# Building an Interface on a Metallo-Beta-Lactamase Domain

## The covered surface

The surface covered by this binder has two characters. One part is the exposed edge of a beta strand, whose backbone can pair with a strand from a partner. Beside it lies a broad, mostly greasy patch of aliphatic and aromatic side chains, broken by a few charged and polar groups. The target is a metallo-beta-lactamase domain-containing protein from an unclassified member of the Chloroflexota, and the sequence shown may be only one domain of it.

Target sequence: MGFYGWADWPHFFPVAFNRLPAGDMVSVINNKEFEIHASQVNHLIPCIGLRLECKTSGKVLAYSCDTEPCAQVIRLAKKADVLIHEANGHIHGHSSALQAGDIANQAEAKTLYLIHYPTGENPTDNLVKDAGLRFSGEVHLAEDFLALEL

The binder is an 81-residue minibinder with one strand followed by three helices.

Starting binder sequence: MRIYLSSGKGGGAFILIILKLIVKDFLDQLKKDDDDDDKEDKKEDLKEKLRILLQILQYFINNYESPEVIKFYYAFIKYIS

Here is the predicted structure of the unmutated complex.
């Protein structure tokens, strides 16, 4: 129960909901186990990419969210062990697999996982090949129940 | 730490795991604030962290129609109300 809790802050909640995180690489968590940064990315509606650094393992994971290719994701994914990037296509507000590969290459990520990719008429091998034209690291399609260790 | 992926928009359970880590960190800091002598600086720092947390939760709720994420959000809002 909220005894003297947040019920006395009605203006606080509307402000928090209506404001986007300012800037780039905003620190969300920095404790002894991990650090998380967030950046607003380039989509039709507000979207946030994430960088997770696991301090105990030294592993880094980055997540693009839905976005056009953008420098914010390059900074989020800088030298990441894994970049998880959308590959919905070369359309407004999104990225193709080729563009995701280019982002991974510029970020110097080690491994790229593609998400939010079309599954219809296109063979999935074309998506991996396309990203590989720009990125020399491993490229995988994310599949349901695939596990990553960090 | 183990993270599970999916082919879909939100990366499956990955988003829920990240949100739980963020909320856990906030709740742990809220607990420490009760024991700290420098309460005014810590109080403002916690307000900013809560603002950022709520914006992140709002984005993922709006972009990922996961019942688990929505349930988690409302439980958290109820707890801090």
């Amino acid at each position: 129960m909220g005894f003297y809790g947040w019920a006395d802050w009605p203006h606080f909640f509307p402000v928090a909901f209506n404001r986007l995180p300012a800037g780039d690489m905003v620190s969300v968590i920095n404790n002894k186990e991990f650090e998380i940064h967030a950046s607003q990315v380039n989509h039709l509606i507000p979207c946030i990419g994430l960088r997770l650094e696991c301090k105990t393992s030294g592993k880094v994971l980055a997540y693009s969210c839905d976005t056009e290719p953008c420098a914010q994701v390059i900074r989020l994914a800088k030298k990441a062990d894994v970049l998880i990037h959308e590959a919905n296509g070369h359309i407004h507000g999104h990225s193709s697999a080729l563009q995701a590969g280019d982002i991974a290459n510029q970020a110097e990520a080690k491994t790229l996982y593609l998400i939010h990719y079309p599954t219809g008429e296109n063979p999935t091998d074309n998506l991996v090949k396309d990203a590989g034209l720009r990125f020399s690291g491993e490229v995988h399609l994310a599949e349901d129940f695939l596990a990553l260790e960090l | 730490m183990r993270i599970y992926l999916s082919s879909g928009k939100g990366g499956g359970a990955f988003i829920l795991i990240i949100l739980k880590l963020i909320v856990k960190d906030f709740l742990d800091q809220l607990k420490k604030d009760d024991d700290d002598d420098d309460k005014e600086d810590k109080k403002e720092d916690l307000k900013e962290k809560l603002r950022i947390l709520l914006q992140i939760l709002q984005y993922f709720i709006n972009n990922y129609e996961s019942p688990e994420v929505i349930k988690f959000y409302y439980a958290f809002i109820k707890y801090i109300s």

In the starting model, binder strand 1 paired with the target's edge strand, from Phe145 to Leu150. Binder helices 1 and 2 covered the greasy patch, which includes the target's Val28, Phe34, Ile48, Leu50 and Tyr63. Structures and binding effects alike are computed estimates, and only experiments could confirm them.

Each step below made two changes to the current lead, which at first was the starting design.

## The strand, the loop and the helical face

The first step combined Arg2Trp with Tyr73Met. Arg2, on the binder's strand, packed against the target's Ala147 and Glu149 and formed a salt bridge with Glu149. Tyr73, on helix 3, had no steady contact with the target. As for Arg2Trp with Tyr73Met, the binder ended up predicted to bind worse, so the current lead stayed. The model gave no reliable placement for the altered complex. A likely factor is that tryptophan has no charge with which to answer Glu149.

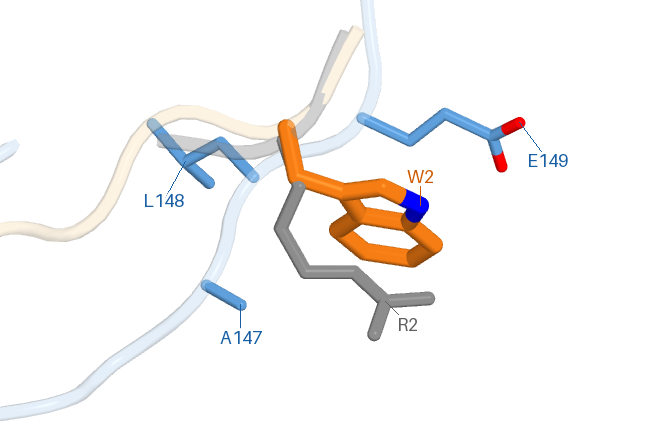
Arg2Trp on the binder's strand, with the old side chain in gray, the new one in orange and the target's Ala147, Leu148 and Glu149 in blue. Throughout, dashed lines are the polar contacts of just the one model drawn; a bond that most other predictions lack is treated as absent in the text.

The second step joined Ile15Leu on helix 1 to Asn63Gln on helix 2. Ile15 packed on the target's Tyr63, while Asn63 only grazed the target's Ile45 and Pro46. Ile15Leu and Asn63Gln against the target: no predicted effect, and the lead was kept. Leu15 still packed on Tyr63, and Gln63 reached the target's Cys47. The first swap probably mattered little because both side chains are greasy and similar in size.

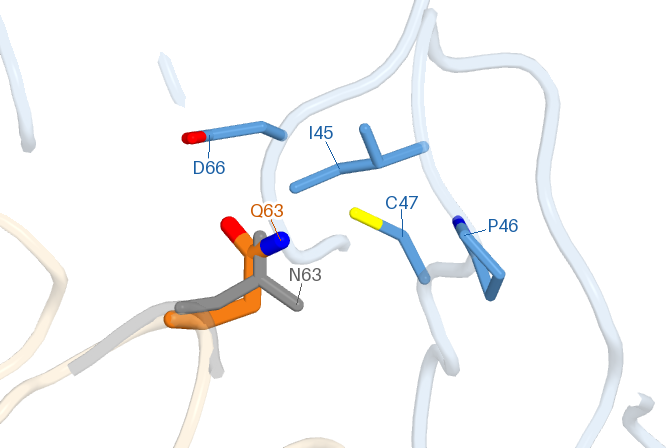
Asn63Gln on binder helix 2, near the target's Ile45, Pro46, Cys47 and Asp66.

Next came Gly8Asn in the binder's loop and Tyr64Ile on helix 2. Gly8 made only slight contact with the target's Ile115 and His116, whereas Tyr64 hydrogen-bonded to the target's Tyr63. The effect of the pair on binding was predicted to be neutral, and the lead did not change. Asn8 remained marginal, and Ile64, which cannot form a side-chain hydrogen bond, only brushed the target's Tyr63 and Cys65. That hydrogen bond may therefore contribute little, although Asn8 could have masked a loss.

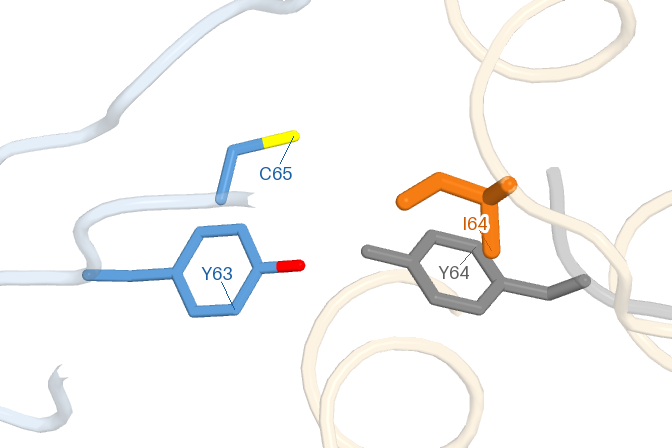
Tyr64Ile on binder helix 2, beside the target's Tyr63 and Cys65.

The fourth step paired Leu21Phe on helix 1 with Phe60Val on helix 2. Leu21 packed on the target's Phe34, and Phe60 on the target's Leu50 and Tyr63. As for Leu21Phe with Phe60Val, the binder ended up with worse predicted binding, and the lead was retained. No dependable pose emerged, so the new contacts cannot be read. One side chain grew and the other shrank, and either misfit could be responsible.

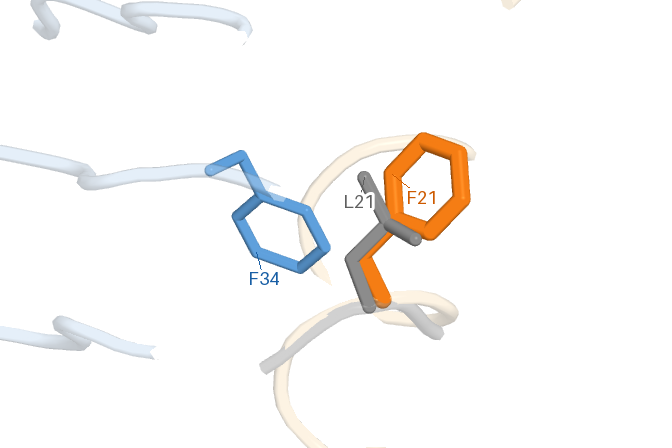
Leu21Phe on binder helix 1, facing the target's Phe34.

## The middle of helix 2

Two changes then fell on the same helix: Arg51Tyr and Gln55Tyr. Arg51 had no steady target contact. Gln55 packed on the target's Leu20, and its side chain hydrogen-bonded to the backbone of the target's Arg19. Arg51Tyr and Gln55Tyr against the target: favorable, by prediction, and the doubly changed binder became the current lead. Tyr51 packed on the target's Ala16 and Arg19 and hydrogen-bonded to the backbone of Val15. Tyr55 packed on Ala16, Arg19, Leu20 and Ile48. The aromatic rings probably helped by offering more surface to this mixed patch, though the two contributions cannot be separated. The gain came even though Lys9 of the binder lost its salt bridge with the target's Asp66.

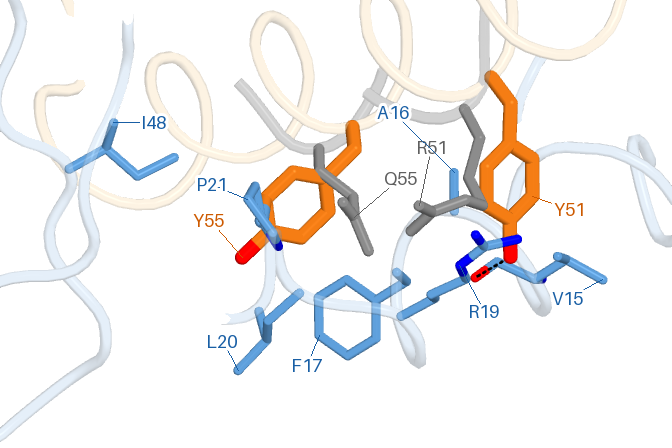
Arg51Tyr and Gln55Tyr on binder helix 2, among the target's Val15, Ala16, Phe17, Arg19, Leu20, Pro21 and Ile48.

The sixth step tried Leu21Glu together with Tyr55Leu. Leu21 still lay on the target's Phe34, and Tyr55 held the contacts just described. The effect of these two changes on binding was predicted to be negative, leaving the lead as it was. The model could not place the complex with confidence. Glutamate would bring a charge to a greasy contact, a plausible cause, but the loss of the Tyr55 ring may have contributed too.

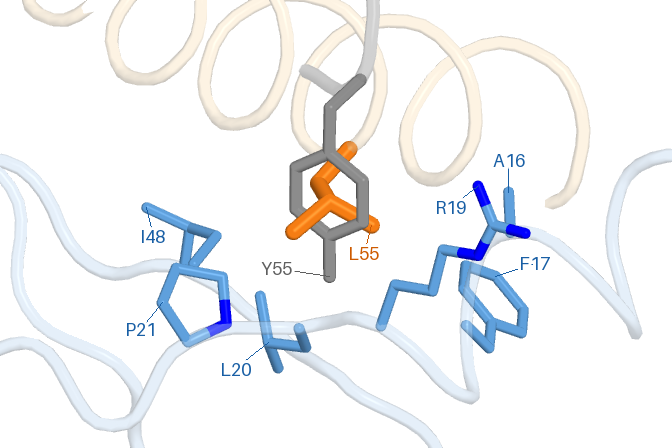
Tyr55Leu on binder helix 2, with the target's Ala16, Phe17, Arg19, Leu20, Pro21 and Ile48.

Leu54Lys and Ile56Ala followed, also on helix 2. Leu54 packed on the target's Trp9 and Phe12, and Ile56 on the target's Val28. As for Leu54Lys with Ile56Ala, the binder ended up predicted to bind much worse, and neither change was kept. Again no trustworthy arrangement was found. The likely reason is a loss of greasy contact, since lysine is charged and alanine is small.

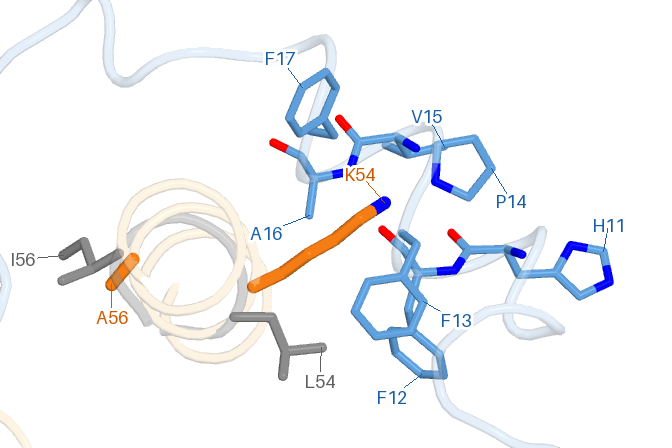
Leu54Lys and Ile56Ala laid onto the earlier design's pose, near the target's His11, Phe12, Phe13, Pro14, Val15, Ala16 and Phe17.

## The first residue and its helical neighbors

The eighth step brought together Met1Leu, at the start of the binder's strand, and Gly10Asn in the loop. Met1 packed on the target's Phe34 and paired with Leu150 through backbone hydrogen bonding. Gly10 barely met the target's Tyr63. Met1Leu and Gly10Asn against the target: a favorable prediction, and both entered the current lead. Leu1 kept the backbone pairing and the Phe34 contact while also packing on Leu150. Asn10 remained marginal. A compact greasy side chain seems to suit this spot, though Asn10 cannot be ruled out as a contributor.

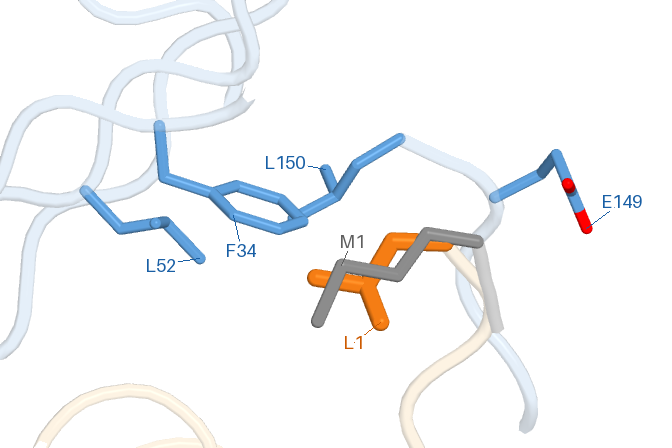
Met1Leu on the binder's strand, near the target's Phe34, Leu52, Glu149 and Leu150.

Asp34Ile and Phe60Ile came next. Asp34, on helix 1, had no steady target contact, while Phe60 again packed on the target's Leu50 and Tyr63. The effect of this pair on binding was predicted to be negative, so the lead stood. Ile60 lost steady contact with the target, and Ile34 gained none. Isoleucine is smaller than phenylalanine and lacks its ring, which may explain the loss, even though other binder residues picked up contacts with the target's Phe13 and Phe17.

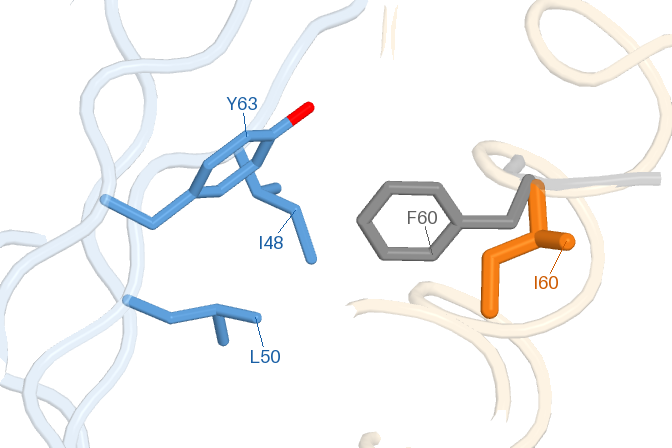
Phe60Ile on binder helix 2, by the target's Ile48, Leu50 and Tyr63.

The tenth step was Ile3Leu on the strand with Leu30Tyr on helix 1. Ile3 packed on the target's Leu150 and paired with Leu148 through the backbone. Leu30 packed on the target's Trp6. As for Ile3Leu with Leu30Tyr, the binder ended up predicted to bind about as well as before, and the lead was unchanged. Leu3 preserved both interactions, as might be expected of so similar a side chain. Tyr30 lost the Trp6 contact at no evident predicted cost.

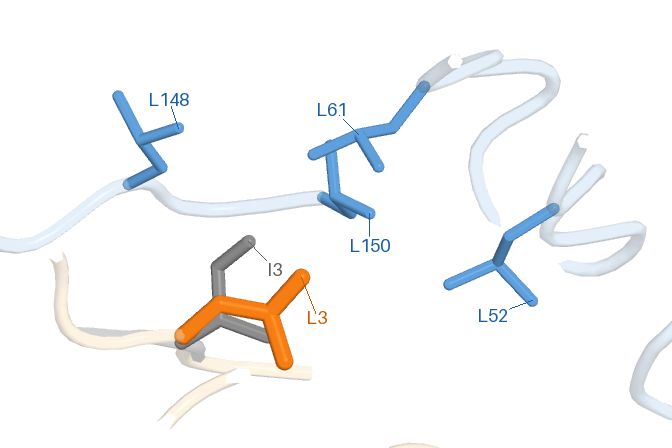
Ile3Leu on the binder's strand, with the target's Leu52, Leu61, Leu148 and Leu150.

Leu1Gln was then combined with a second trial of Phe60Ile. Leu1 packed on the target's Phe34 and Leu150, and Phe60 on Leu50 and Tyr63. Leu1Gln and Phe60Ile against the target: strongly unfavorable, according to the prediction, and the lead was kept. Gln1 held its backbone pairing and touched Phe34 but no longer packed on Leu150. Ile60 again had no steady contact, and the whole pose shifted. Polar glutamine is probably a poor match for the greasy surroundings, but the two changes share the blame.

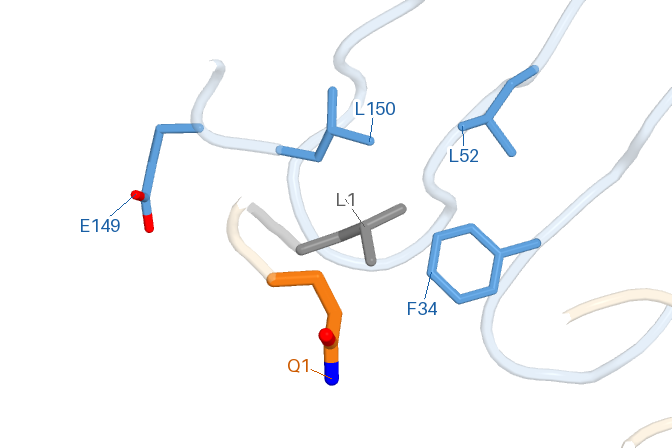
Leu1Gln on the binder's strand, near the target's Phe34, Leu52, Glu149 and Leu150.

## Along helix 2

The twelfth step changed Gly8 to serine and Tyr59 to alanine. Gly8 only skimmed the target's His116, while Tyr59 packed on the target's Pro46, Cys47, Ile48 and Cys65. The effect of Gly8Ser with Tyr59Ala on binding was predicted to be positive, and the pair joined the current lead. Ser8 still only skimmed His116, and Ala59 touched Pro46 and Ile48 lightly. Phe60 of the binder now packed on Ile48. Trimming the bulky ring may have made room for that contact, but the effect of Ser8 is not isolated.

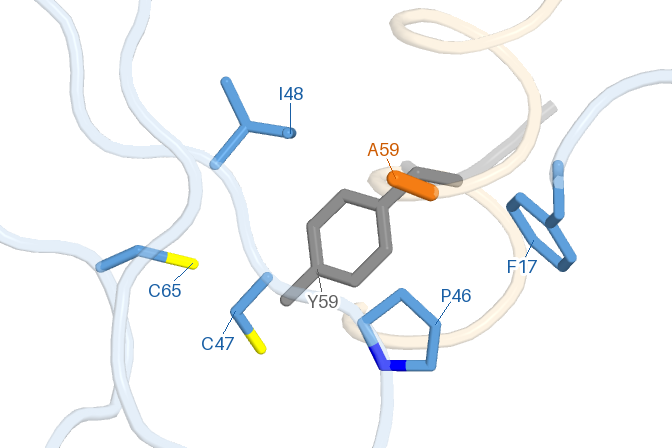
Tyr59Ala on binder helix 2, beside the target's Phe17, Pro46, Cys47, Ile48 and Cys65.

Tyr51Trp and Ile52Asn made up the next step. In the current lead, Tyr51 packed on the target's Trp9 and Arg19, and Ile52 on the target's Pro21. As for Tyr51Trp with Ile52Asn, the binder ended up worse at binding in the prediction, so the lead remained. Trp51 moved to the target's Phe17 and Asn52 to Leu20. Placing polar asparagine among greasy neighbors is one likely cost, though the larger ring at position 51 could be another.

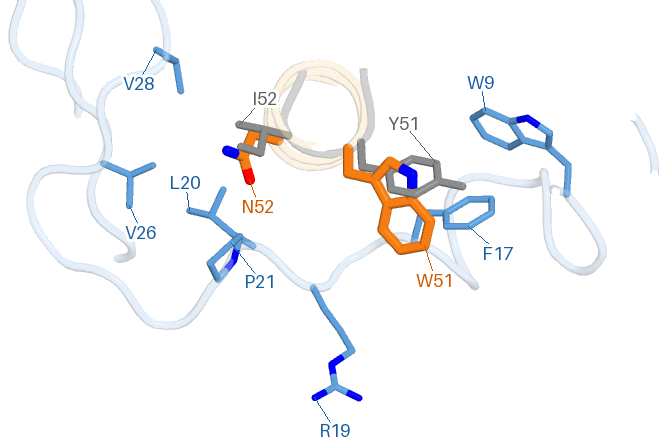
Tyr51Trp and Ile52Asn on binder helix 2, near the target's Trp9, Phe17, Arg19, Leu20, Pro21, Val26 and Val28.

The following step joined Leu50Trp to Tyr51Phe. Leu50 packed on the target's Trp6, and Tyr51 on Trp9 and Arg19. Leu50Trp and Tyr51Phe against the target: strongly unfavorable, as predicted, and the lead was left alone. Trp50 had no steady contact, and Phe51 kept only Arg19. The bulk of tryptophan may not fit where leucine did. Phenylalanine also lacks tyrosine's hydroxyl, so the fault cannot be assigned to one change.

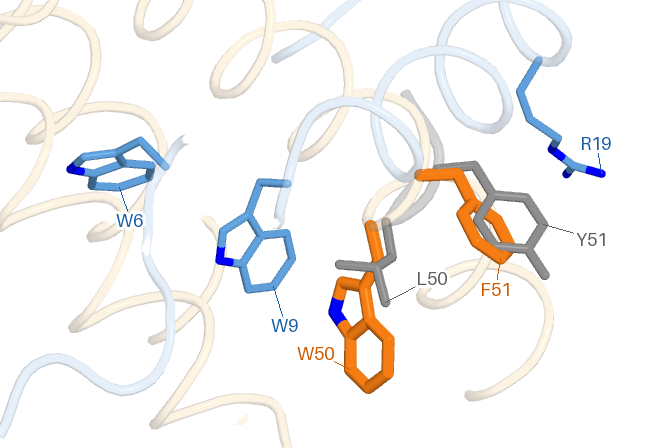
Leu50Trp and Tyr51Phe on binder helix 2, with the target's Trp6, Trp9 and Arg19.

## Helix 1, helix 2 and the loop

Ile22Tyr on helix 1 was tested with Ile77Gln on helix 3. Ile22 packed on the target's Val28 and Ile29, while Ile77 had no steady target contact. The effect of the two changes on binding was predicted to be strongly negative, and the lead did not move. No reliable pose was available to show new contacts. A larger, more polar tyrosine in a greasy setting is a reasonable suspect.

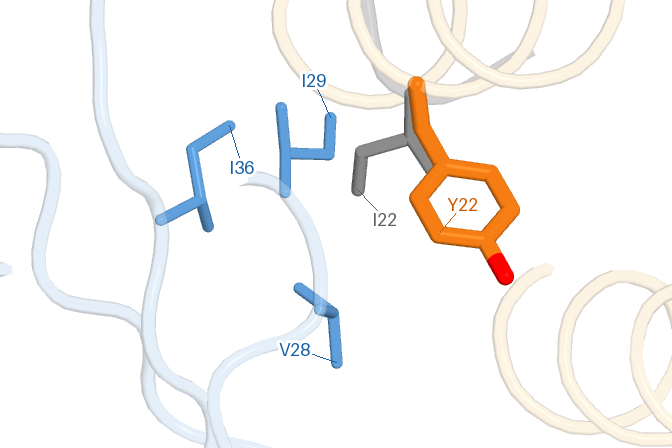
Ile22Tyr on binder helix 1, against the target's Val28, Ile29 and Ile36.

The next step paired Ala59Val with Asn63Met, both on helix 2. Ala59 lightly touched the target's Pro46 and Ile48, and Asn63 packed on Ile45 and Cys47. As for Ala59Val with Asn63Met, the binder ended up with predicted binding much like before, and the lead was retained. Val59 packed on Pro46, Cys47 and Ile48, while Met63 reached Cys47, Cys65 and Asp66. Against these gains, Tyr55 lost a hydrogen bond to the target's Gln40 and Phe60 lost Ile48, which may have balanced the account.

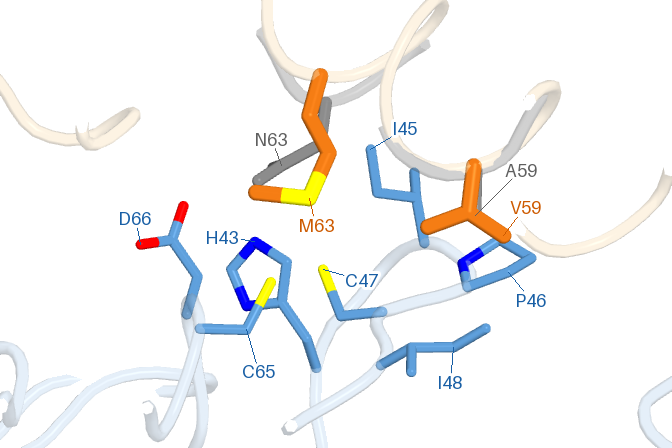
Ala59Val and Asn63Met on binder helix 2, near the target's His43, Ile45, Pro46, Cys47, Ile48, Cys65 and Asp66.

The seventeenth step combined Ser7Ala in the loop with Leu53Ile on helix 2. Ser7 packed on the target's Tyr117 and used its backbone to hydrogen-bond with His116 and Asp144. Leu53 had no steady target contact. Ser7Ala and Leu53Ile against the target: favorable in the prediction, and both were carried forward. Ala7 kept every one of those interactions, as its backbone could still make the hydrogen bonds. Elsewhere, Ile22 reached the target's Ile36, and Lys49 hydrogen-bonded to the backbone of Val28. The contacts do not show which change brought the benefit.

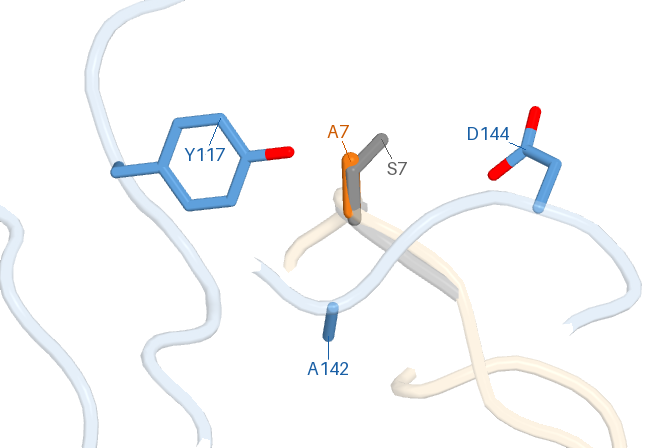
Ser7Ala in the binder's loop, beside the target's Tyr117, Ala142 and Asp144.

## The finished interface

That last lead was the best design overall, with predicted binding far better than that of the starting design.

Final binder sequence: LRIYLSASKNGGAFILIILKLIVKDFLDQLKKDDDDDDKEDKKEDLKEKLYIILYILQAFINNYESPEVIKFYYAFIKYIS

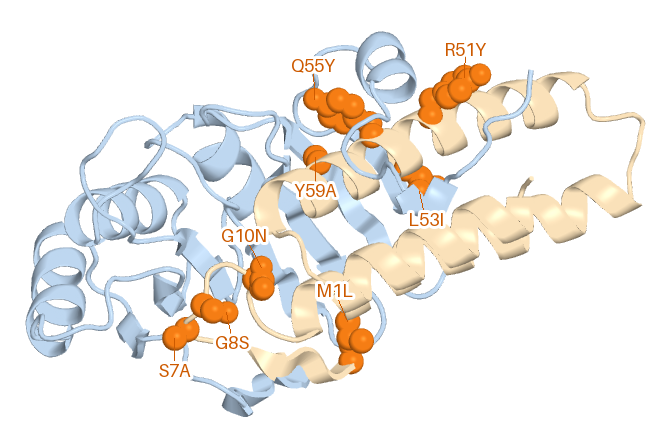
The whole final complex, with the target in pale blue, the binder in pale orange and the side chains that differ from the start as orange spheres.

## What this target wants from a binder

The predictions favor a strand that pairs with the target's edge from Phe145 to Leu150. Along it, position 1 appears to want a compact greasy side chain, position 3 accepts isoleucine or leucine, and Arg2 is worth keeping opposite Glu149. In the loop, position 7 works through its backbone and tolerates alanine.

On the helices, the predictions favor greasy residues at 21 and 22, facing the target's Phe34 and its Val28 and Ile29, and at 54 and 56. Phe60 deserves particular care: both smaller replacements appeared only in pairs predicted to bind worse. Tyrosine is the best-supported choice at 51 and 55, where it can meet both greasy and polar groups. Position 59 needs no large ring, and position 63 accepts several side chains.

What to avoid is charge or polarity in the greasy patch, lost bulk at Phe60, and oversized rings where a smaller side chain already fits. Because every step made two changes, these remain leanings, and single changes would be needed to settle each one.